Substitutions in a nanobody against a hydrogenase expression/formation protein

The surface this nanobody covers combines a helix rich in charged side chains, an adjoining loop that presents a tryptophan, and neighbouring loops at the rim. It belongs to a hydrogenase expression/formation protein from Alphaproteobacteria, of which the sequence may be one domain. All structures and outcomes here are computed predictions, and experiments might show something different.

Target sequence: MSSPLIEQLITRHGCARLDAASLDAFILAPGVGALVVTGDPATNLESDDMAVIVPELIKTFPGAFRTGVVDRDLEKEVRHRFDVWATPALIFVEAGRMRVALPKVRDWNEYLVEMHRMLDLPSPSLTH

Starting nanobody: QVQLQESGGGLVQSGGSLRLSCAASRNVVRDFDFGWYRQAPGNQRELVASIFNDGSTHYVDSVKGRFTISRDIAENTVYLQMNSLNPEDTAVYYCKGADNSGRYSEEYWGKGTQVTVSS

Folding the sequences together gives this model.
Amino acid sequence: MSSPLIEQLITRHGCARLDAASLDAFILAPGVGALVVTGDPATNLESDDMAVIVPELIKTFPGAFRTGVVDRDLEKEVRHRFDVWATPALIFVEAGRMRVALPKVRDWNEYLVEMHRMLDLPSPSLTH
Amino acid sequence: QVQLQESGGGLVQSGGSLRLSCAASRNVVRDFDFGWYRQAPGNQRELVASIFNDGSTHYVDSVKGRFTISRDIAENTVYLQMNSLNPEDTAVYYCKGADNSGRYSEEYWGKGTQVTVSS
Repeated sequence: MSSPLIEQLITRHGCARLDAASLDAFILAPGVGALVVTGDPATNLESDDMAVIVPELIKTFPGAFRTGVVDRDLEKEVRHRFDVWATPALIFVEAGRMRVALPKVRDWNEYLVEMHRMLDLPSPSLTH
Repeated sequence: QVQLQESGGGLVQSGGSLRLSCAASRNVVRDFDFGWYRQAPGNQRELVASIFNDGSTHYVDSVKGRFTISRDIAENTVYLQMNSLNPEDTAVYYCKGADNSGRYSEEYWGKGTQVTVSS
């Protein structure tokens, strides 16, 4: 069963649904892309937390990255490919290469630090 | 606590075969996801093969068709059969087991076993 919050990533927040036909093209495309690996919301309470965090990241860094939700049937292949074992996870890719993997739900500040590093921006804790 | 013990490494000529074993101290092979990693001197450790708790397997391109990951649930052991070895496969091979079924991930590593492939 899919989670309403996870479906809203696609129906409400503009995330692509990544299936076997679209996954490789998404990973190879230029620019930063986020692969959202939610895990099974029926057994992992953090799956829904990831579905809340992703829209907030999109709002905080508008235009900085594309976003795709990995179909559940592809999650093991993606986890193997990028060496990401824990779910949920957020995997940032660019032109076929992993930039950073953020497994499990993190504190918001951790996401901000990692996004600033990846996007080459000043630290969110230090504006000077 | 889960302990993982690798064995089966050694010296082999190019074109040869080795079978690595990863024995778990507890009955976890049915429930955990497992991977074999390798690390050559001066390089980062890399995943080469995975077997997930549903029995599905995945491989990196450089080992596809040559390496086979498998498990024996009754013996609580994961295997890596390595065929057609070449010098580029020389590395310390590590077994990793991971419990990803719950809220928190728990990972366990073996100590590693050396594989050396001579020309």

Numbering runs sequentially along each chain and follows no antibody scheme. The target's helix carries K76, E77, R79 and H80, and the adjoining loop carries D83, W85 and A86. At the start, the binder's CDR2 lies against the helix, CDR1 reaches R79 and W85, and CDR3 meets the loops. Framework residues Y37 and L47 of the binder both rest on the target's D83 and W85. Each trial alters the running best, initially this starting design, and is compared with it.

Is S50->A/N53->G predicted to be favourable or unfavourable for binding? In CDR2, S50 hydrogen-bonds to the target's H80 and lies against H80 and W85, while N53 only grazes K76. Strongly unfavourable: no reliable complex emerges. Alanine lacks the hydroxyl that bonds to H80, and glycine may loosen the loop, so either could be responsible.

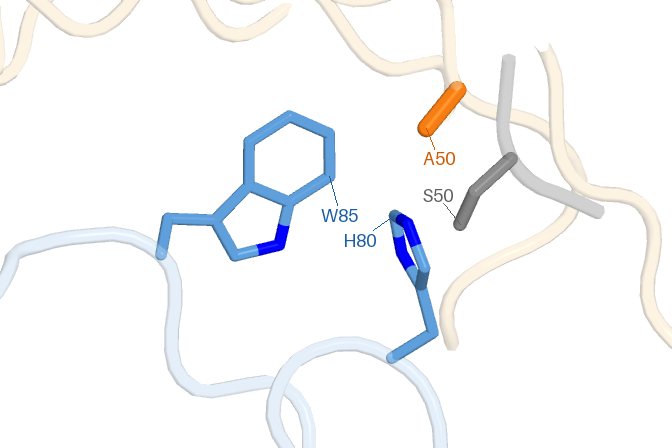
S50->A beside the target's H80 and W85, with the old side chain in gray, the new one in orange and target residues in blue. Dashes in these pictures mark polar contacts in a single prediction; only those that persist from model to model count as bonds in the text.

Is predicted binding enhanced by the F52->W/R103->Q variant? F52 in CDR2 rests on the target's K76, and R103 in CDR3 forms a salt bridge with its E46. No, it is essentially unaltered, and the starting design stays. W52 spreads over the target's K76, R79, H80 and W85, while Q103 touches L45 and has no charge to pair with E46. The wider contact and the lost salt bridge may offset each other.

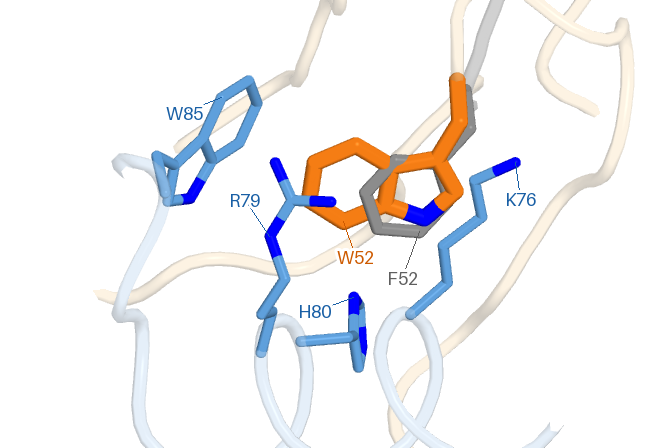
F52->W with the target's K76, R79, H80 and W85.

Suppose G35->R/F52->Y were introduced. What would happen to modelled binding? G35 in CDR1 just brushes the target's W85, and F52 lies on K76. It would probably weaken sharply, with no convincing placement of the binder. Tyrosine adds only a hydroxyl, whereas arginine brings bulk and positive charge near the target's W85 and R79, making it the likelier suspect.

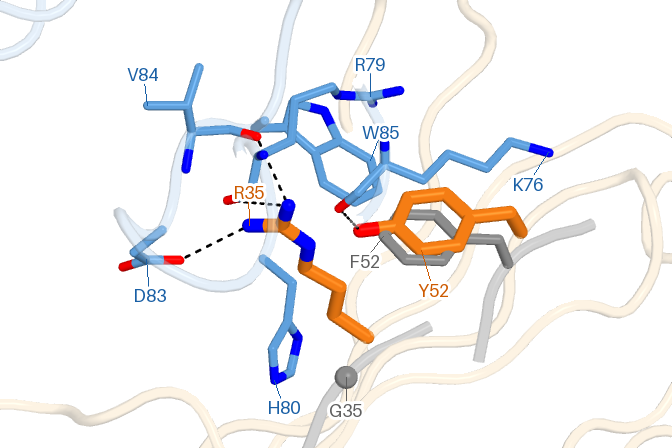
G35->R/F52->Y with the target's K76, R79, H80, D83, V84 and W85.

Does D33->E/G35->D look favourable or unfavourable for predicted binding? D33 in CDR1 makes a salt bridge with the target's R79 and sits against W85, which G35 skims. Very unfavourable, and the complex becomes uncertain. Glutamate keeps the charge but may reach too far, and aspartate at 35 could be partly buried beside the target's tryptophan.

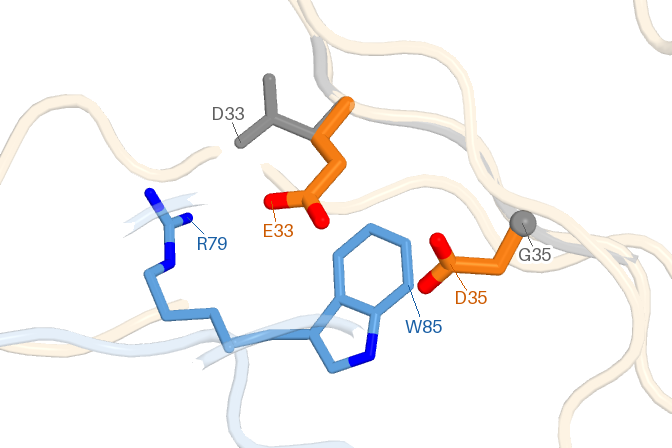
D33->E/G35->D overlaid on the earlier design's pose, near the target's R79 and W85.

Does the D33->Y/G35->Y variant enhance computed binding? Again, D33 pairs with the target's R79, and both binder residues border W85. No, it is greatly diminished, and no dependable arrangement is found. The salt bridge cannot form without the acid, and the added rings may crowd the space around W85.

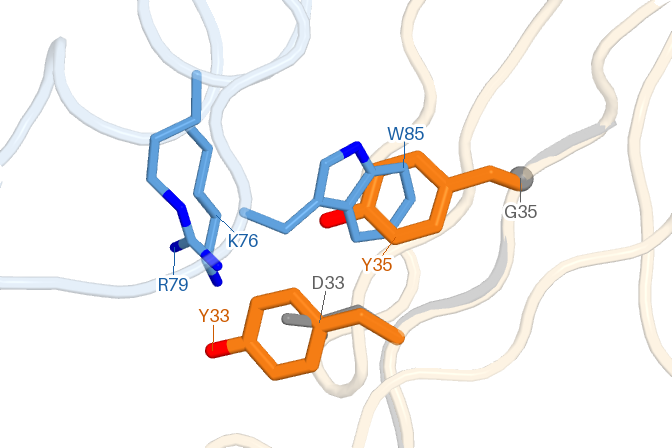
D33->Y/G35->Y overlaid on the earlier design's pose, with the target's K76, R79 and W85.

What would F52->W/H58->Y do to predicted binding? F52 touches the target's K76, and H58, also in CDR2, lies along K76, E77 and H80. It would likely improve, and this variant becomes the running best. W52 again covers K76, R79, H80 and W85, and Y58 keeps the histidine's partners. The binder's D54, A98 and R103 gain packing against the target's K76, W85 and L45, respectively. The larger ring at 52 plausibly joins helix and loop into one contact patch, but the same substitution was part of a neutral pair earlier, so it cannot take sole credit.

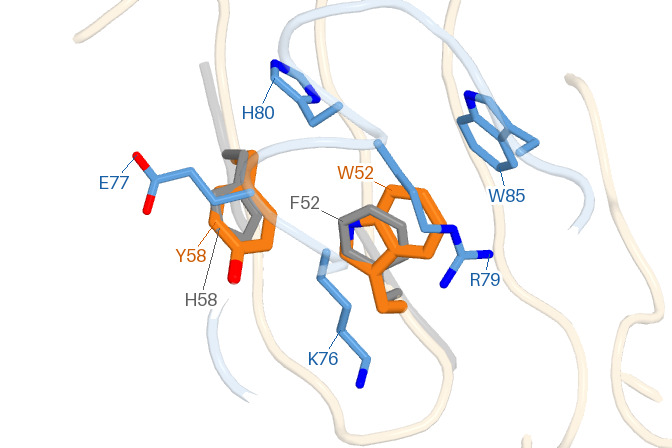
F52->W/H58->Y with the target's K76, E77, R79, H80 and W85.

Is W52->Q/Y58->H expected to be favourable or unfavourable for binding? W52 spans the target's helix and W85, while Y58 lies on K76, E77 and H80. Strongly unfavourable, leaving no trustworthy model of the complex. Histidine at 58 was tolerated in the starting design, so suspicion falls mainly on exchanging a broad ring for a flexible, polar glutamine.

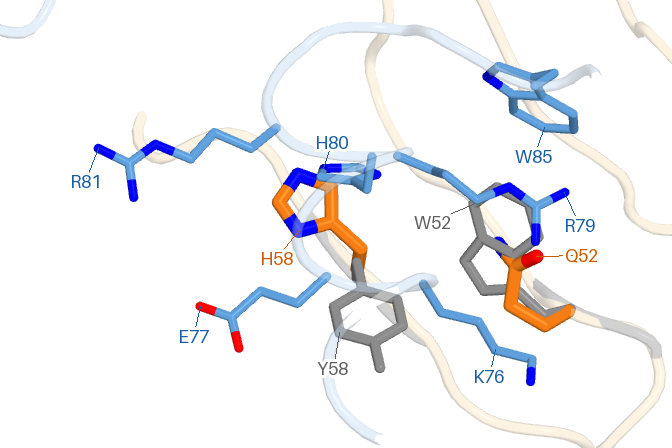
W52->Q/Y58->H overlaid on the earlier design's pose, with the target's K76, E77, R79, H80, R81 and W85.

Is modelled binding enhanced by Y59->W/K96->Y? Y59 in CDR2 has marginal contact with the target's H80, and K96 in CDR3 leans on W85. No, it is much diminished. The new residues keep the same partners, and the binder's S105 reaches the target's K104, but its A98 leaves W85. A rigid ring may fit beside W85 less well than a flexible lysine, though these small shifts hardly explain so large a drop.

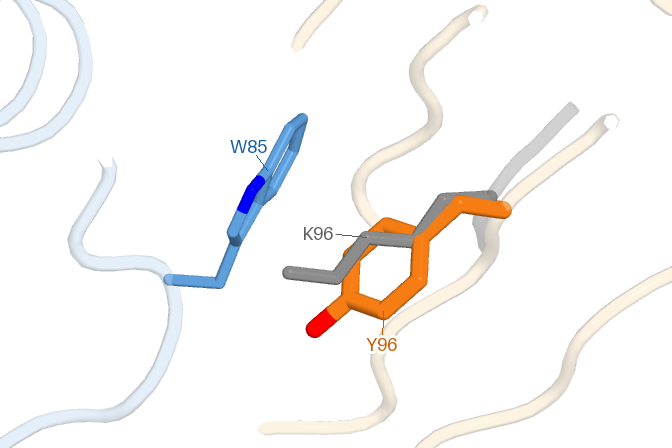
K96->Y beside the target's W85.

Suppose the binder carried N53->D/G102->F. How would predicted binding respond? N53 grazes the target's K76, and G102 in CDR3 grazes N44. It would probably fall steeply, as the binder finds no settled position. Such slight contacts offer little explanation, although CDR3 may need the backbone freedom of glycine.

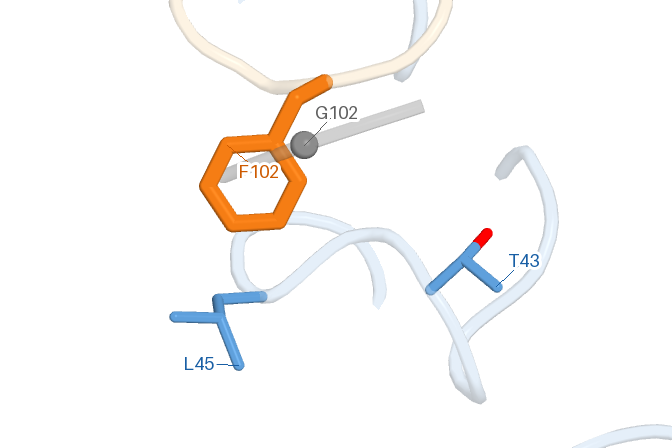
G102->F near the target's T43 and L45.

Is G35->L/Y58->R favourable or unfavourable for computed binding? G35 sits at the edge of the target's W85, and Y58 rests on K76, E77 and H80. Highly unfavourable, with no credible complex. Leucine may crowd W85, and arginine, although it could pair with E77, would also put positive charge close to K76.

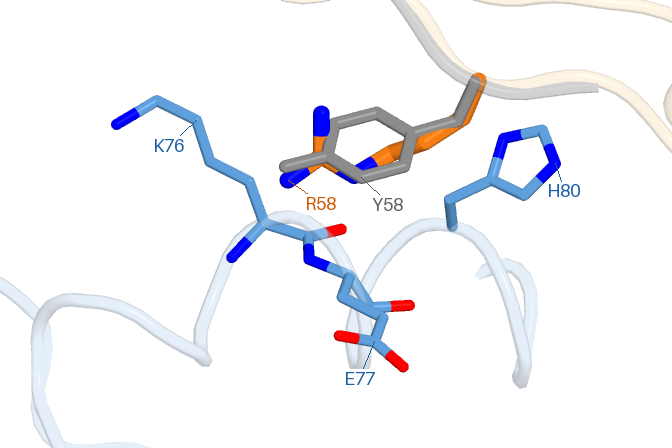
Y58->R overlaid on the earlier design's pose, with the target's K76, E77 and H80.

Does F34->I/G35->Y enhance predicted binding? Both CDR1 residues make only glancing contact with the target's W85. No, it is diminished. Y35 hydrogen-bonds to the target's R79, I34 has no steady partner, and CDR3 picks up contacts with the target's E46, W85 and T87. However, the binder's D33 and L47 come off W85, and its Y37 loses the hydrogen bond to that residue. A large side chain can therefore be accommodated at 35, but apparently by disturbing the fit around W85.

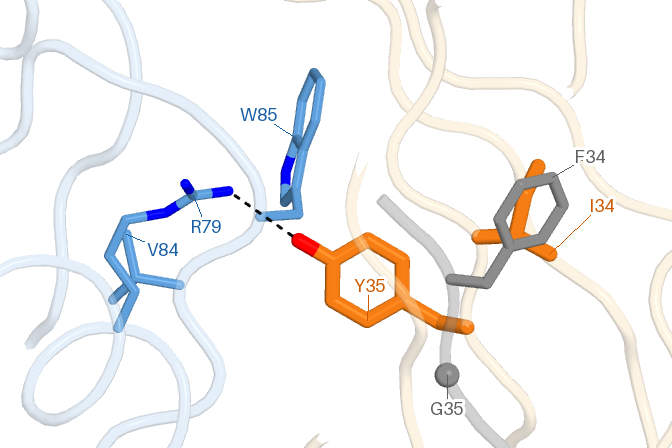
F34->I/G35->Y with the target's R79, V84 and W85.

If W52->L/N100->D were introduced, what would happen to modelled binding? W52 covers the target's K76, R79, H80 and W85, and N100 in CDR3 hydrogen-bonds to the backbone of W85. It would probably weaken greatly, and the binder's placement becomes doubtful. Leucine is hydrophobic but offers no flat ring, and aspartate lacks asparagine's hydrogen-bond donor. Either loss could matter.

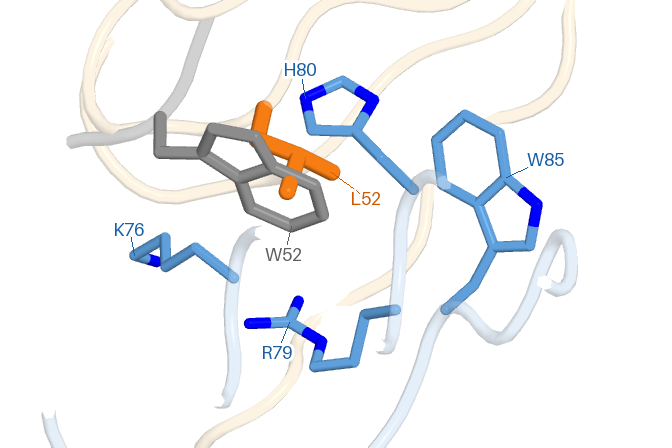
W52->L with the target's K76, R79, H80 and W85.

Is F34->V/S105->N predicted to be favourable or unfavourable for binding? F34 hardly meets the target's W85, and S105 in CDR3 rests on A86. Neither; it looks neutral, and the running best stays. Both new residues keep those contacts, though the binder's R103 slips off the target's L45. Position 34 seems peripheral, and one small, uncharged polar residue at 105 appears to serve much like another.

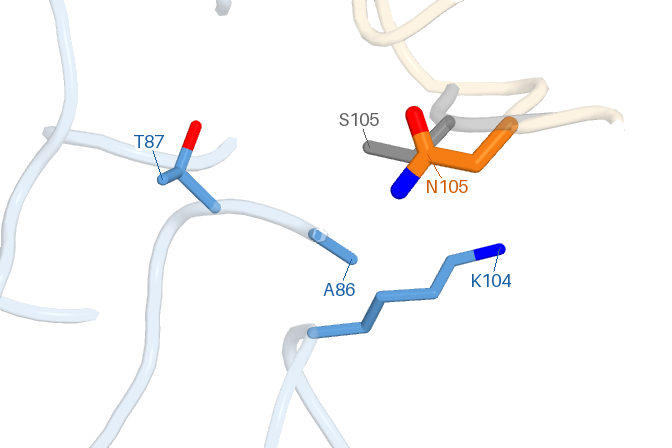
S105->N with the target's A86, T87 and K104.

Is computed binding enhanced by the N100->Y/R103->F variant? N100 bonds to the backbone of the target's W85, and R103 lies against L45. No, it is sharply diminished. Y100 rests on W85 and A86 without that bond, and F103 stays on L45. The binder's S56 gains a hydrogen bond to the target's H80, but its L47 leaves H80 and W85, and its Y37 no longer bonds to W85. The new rings may shift the binder enough to loosen its framework contacts.

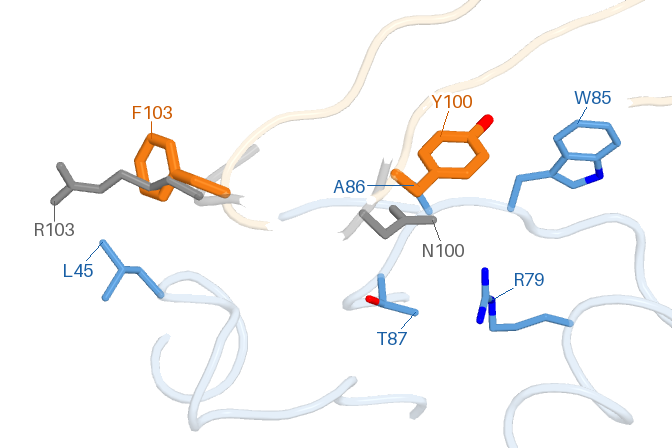
N100->Y/R103->F with the target's L45, R79, W85, A86 and T87.

Suppose Y58->L/S105->D were made. What would happen to predicted binding? Y58 lies on the target's K76, E77 and H80, and S105 on A86. It would likely improve greatly, and this variant becomes the running best. L58 keeps K76 and H80, while D105 packs against the target's K104 and forms a salt bridge with it. The gain comes even though the binder's Y37 loses its hydrogen bond to W85. Since the similarly shaped asparagine made no such bridge, charge is an attractive explanation, but leucine may contribute too.

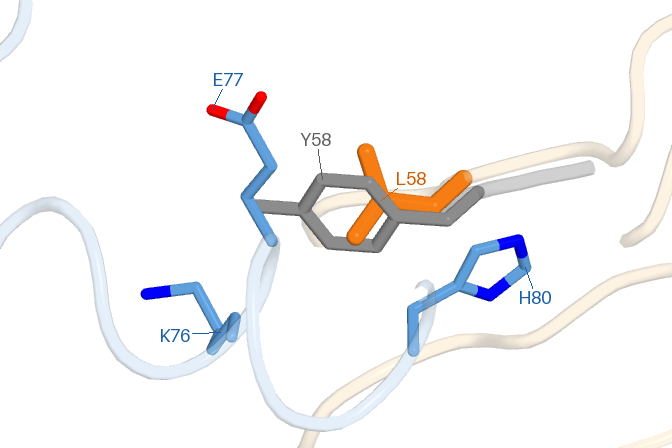
Y58->L with the target's K76, E77 and H80.

Is D33->L/L58->H favourable or unfavourable for modelled binding? D33 pairs with the target's R79 and touches W85, while L58 sits on K76 and H80. Strongly unfavourable, with no well-defined complex. As the starting design tolerated histidine at 58, removing the acid that faces R79 is the more plausible cause.

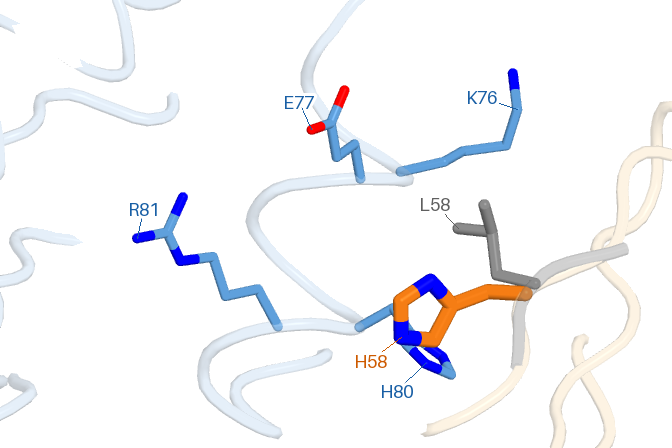
L58->H overlaid on the earlier design's pose, with the target's K76, E77, H80 and R81.

Does D54->Y/Y59->Q enhance predicted binding? D54 in CDR2 forms a salt bridge with the target's K76, and Y59 only skims H80. No, it is heavily diminished, and the binder cannot be placed reliably. Losing the charge pair is a likely reason, though Y59 may also support the nanobody's own fold.

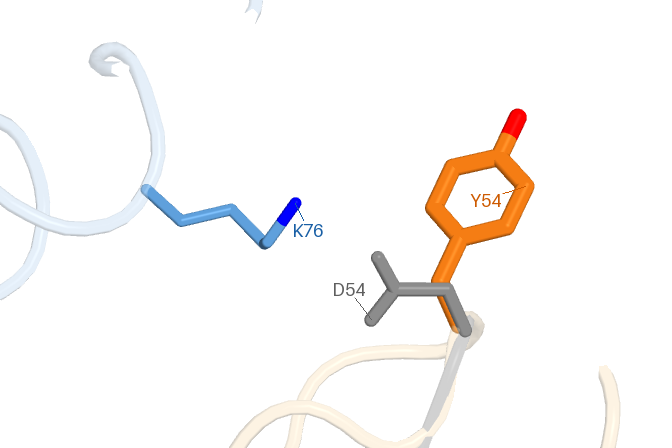
D54->Y overlaid on the earlier design's pose, beside the target's K76.

What would W52->E/N100->L do to computed binding? W52 lies across the target's K76, R79, H80 and W85, and N100 now packs against W85. It would probably weaken a great deal, leaving the complex unresolved. Glutamate might seem to suit K76 and R79, but it cannot replace the ring's broad surface. Leucine at 100 may add to the loss.

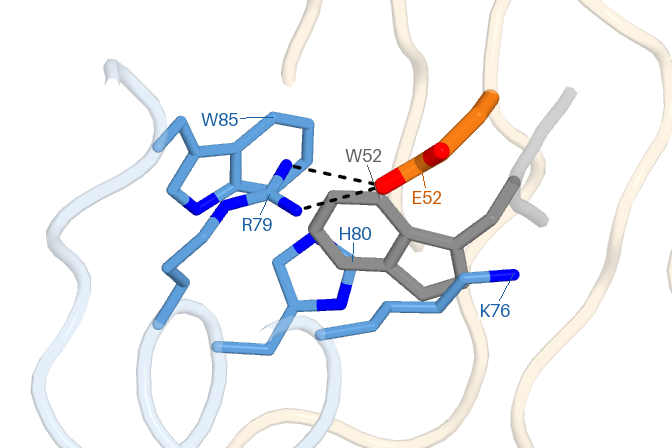
W52->E with the target's K76, R79, H80 and W85.

The best design overall comes from the Y58->L/S105->D trial. It differs from the start by F52->W/H58->L/S105->D, has a confidently modelled interface and is predicted to bind far better.

Final nanobody: QVQLQESGGGLVQSGGSLRLSCAASRNVVRDFDFGWYRQAPGNQRELVASIWNDGSTLYVDSVKGRFTISRDIAENTVYLQMNSLNPEDTAVYYCKGADNSGRYDEEYWGKGTQVTVSS

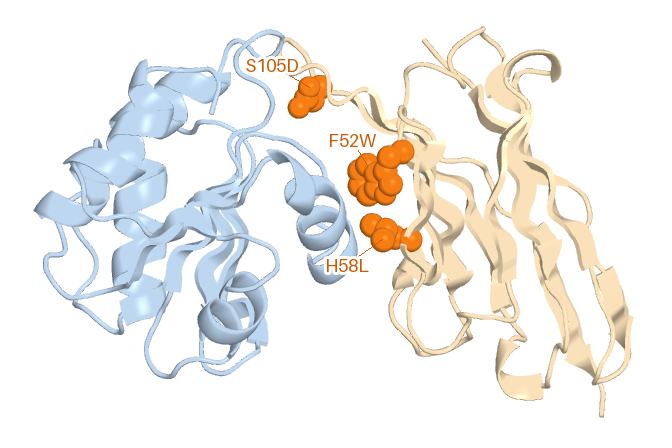
The whole final complex, with the target in pale blue, the binder in pale orange and side chains that differ from the start as orange spheres.

The predictions favor a binder that closely surrounds the target's W85 and meets the nearby positive charges with acids. On the binder, that means aspartates at 33, 54 and 105, facing the target's R79, K76 and K104. A broad aromatic at 52, tryptophan in the best design, spans the helix and W85, while leucine at 58 covers K76 and H80. S50 and Y37 supply hydrogen bonds to the target's H80 and D83, and L47, K96, A98 and N100 complete the packing around W85.

Because substitutions came in pairs, the preference at any single position remains an inference. Still, the predictions weigh against removing the acid at 33 or 54, putting a non-aromatic residue at 52, replacing the glycine at 35, or adding bulky rings to CDR3 at 96, 100 or 102. They favor keeping the close fit around the target's W85 over gaining new contacts at its expense.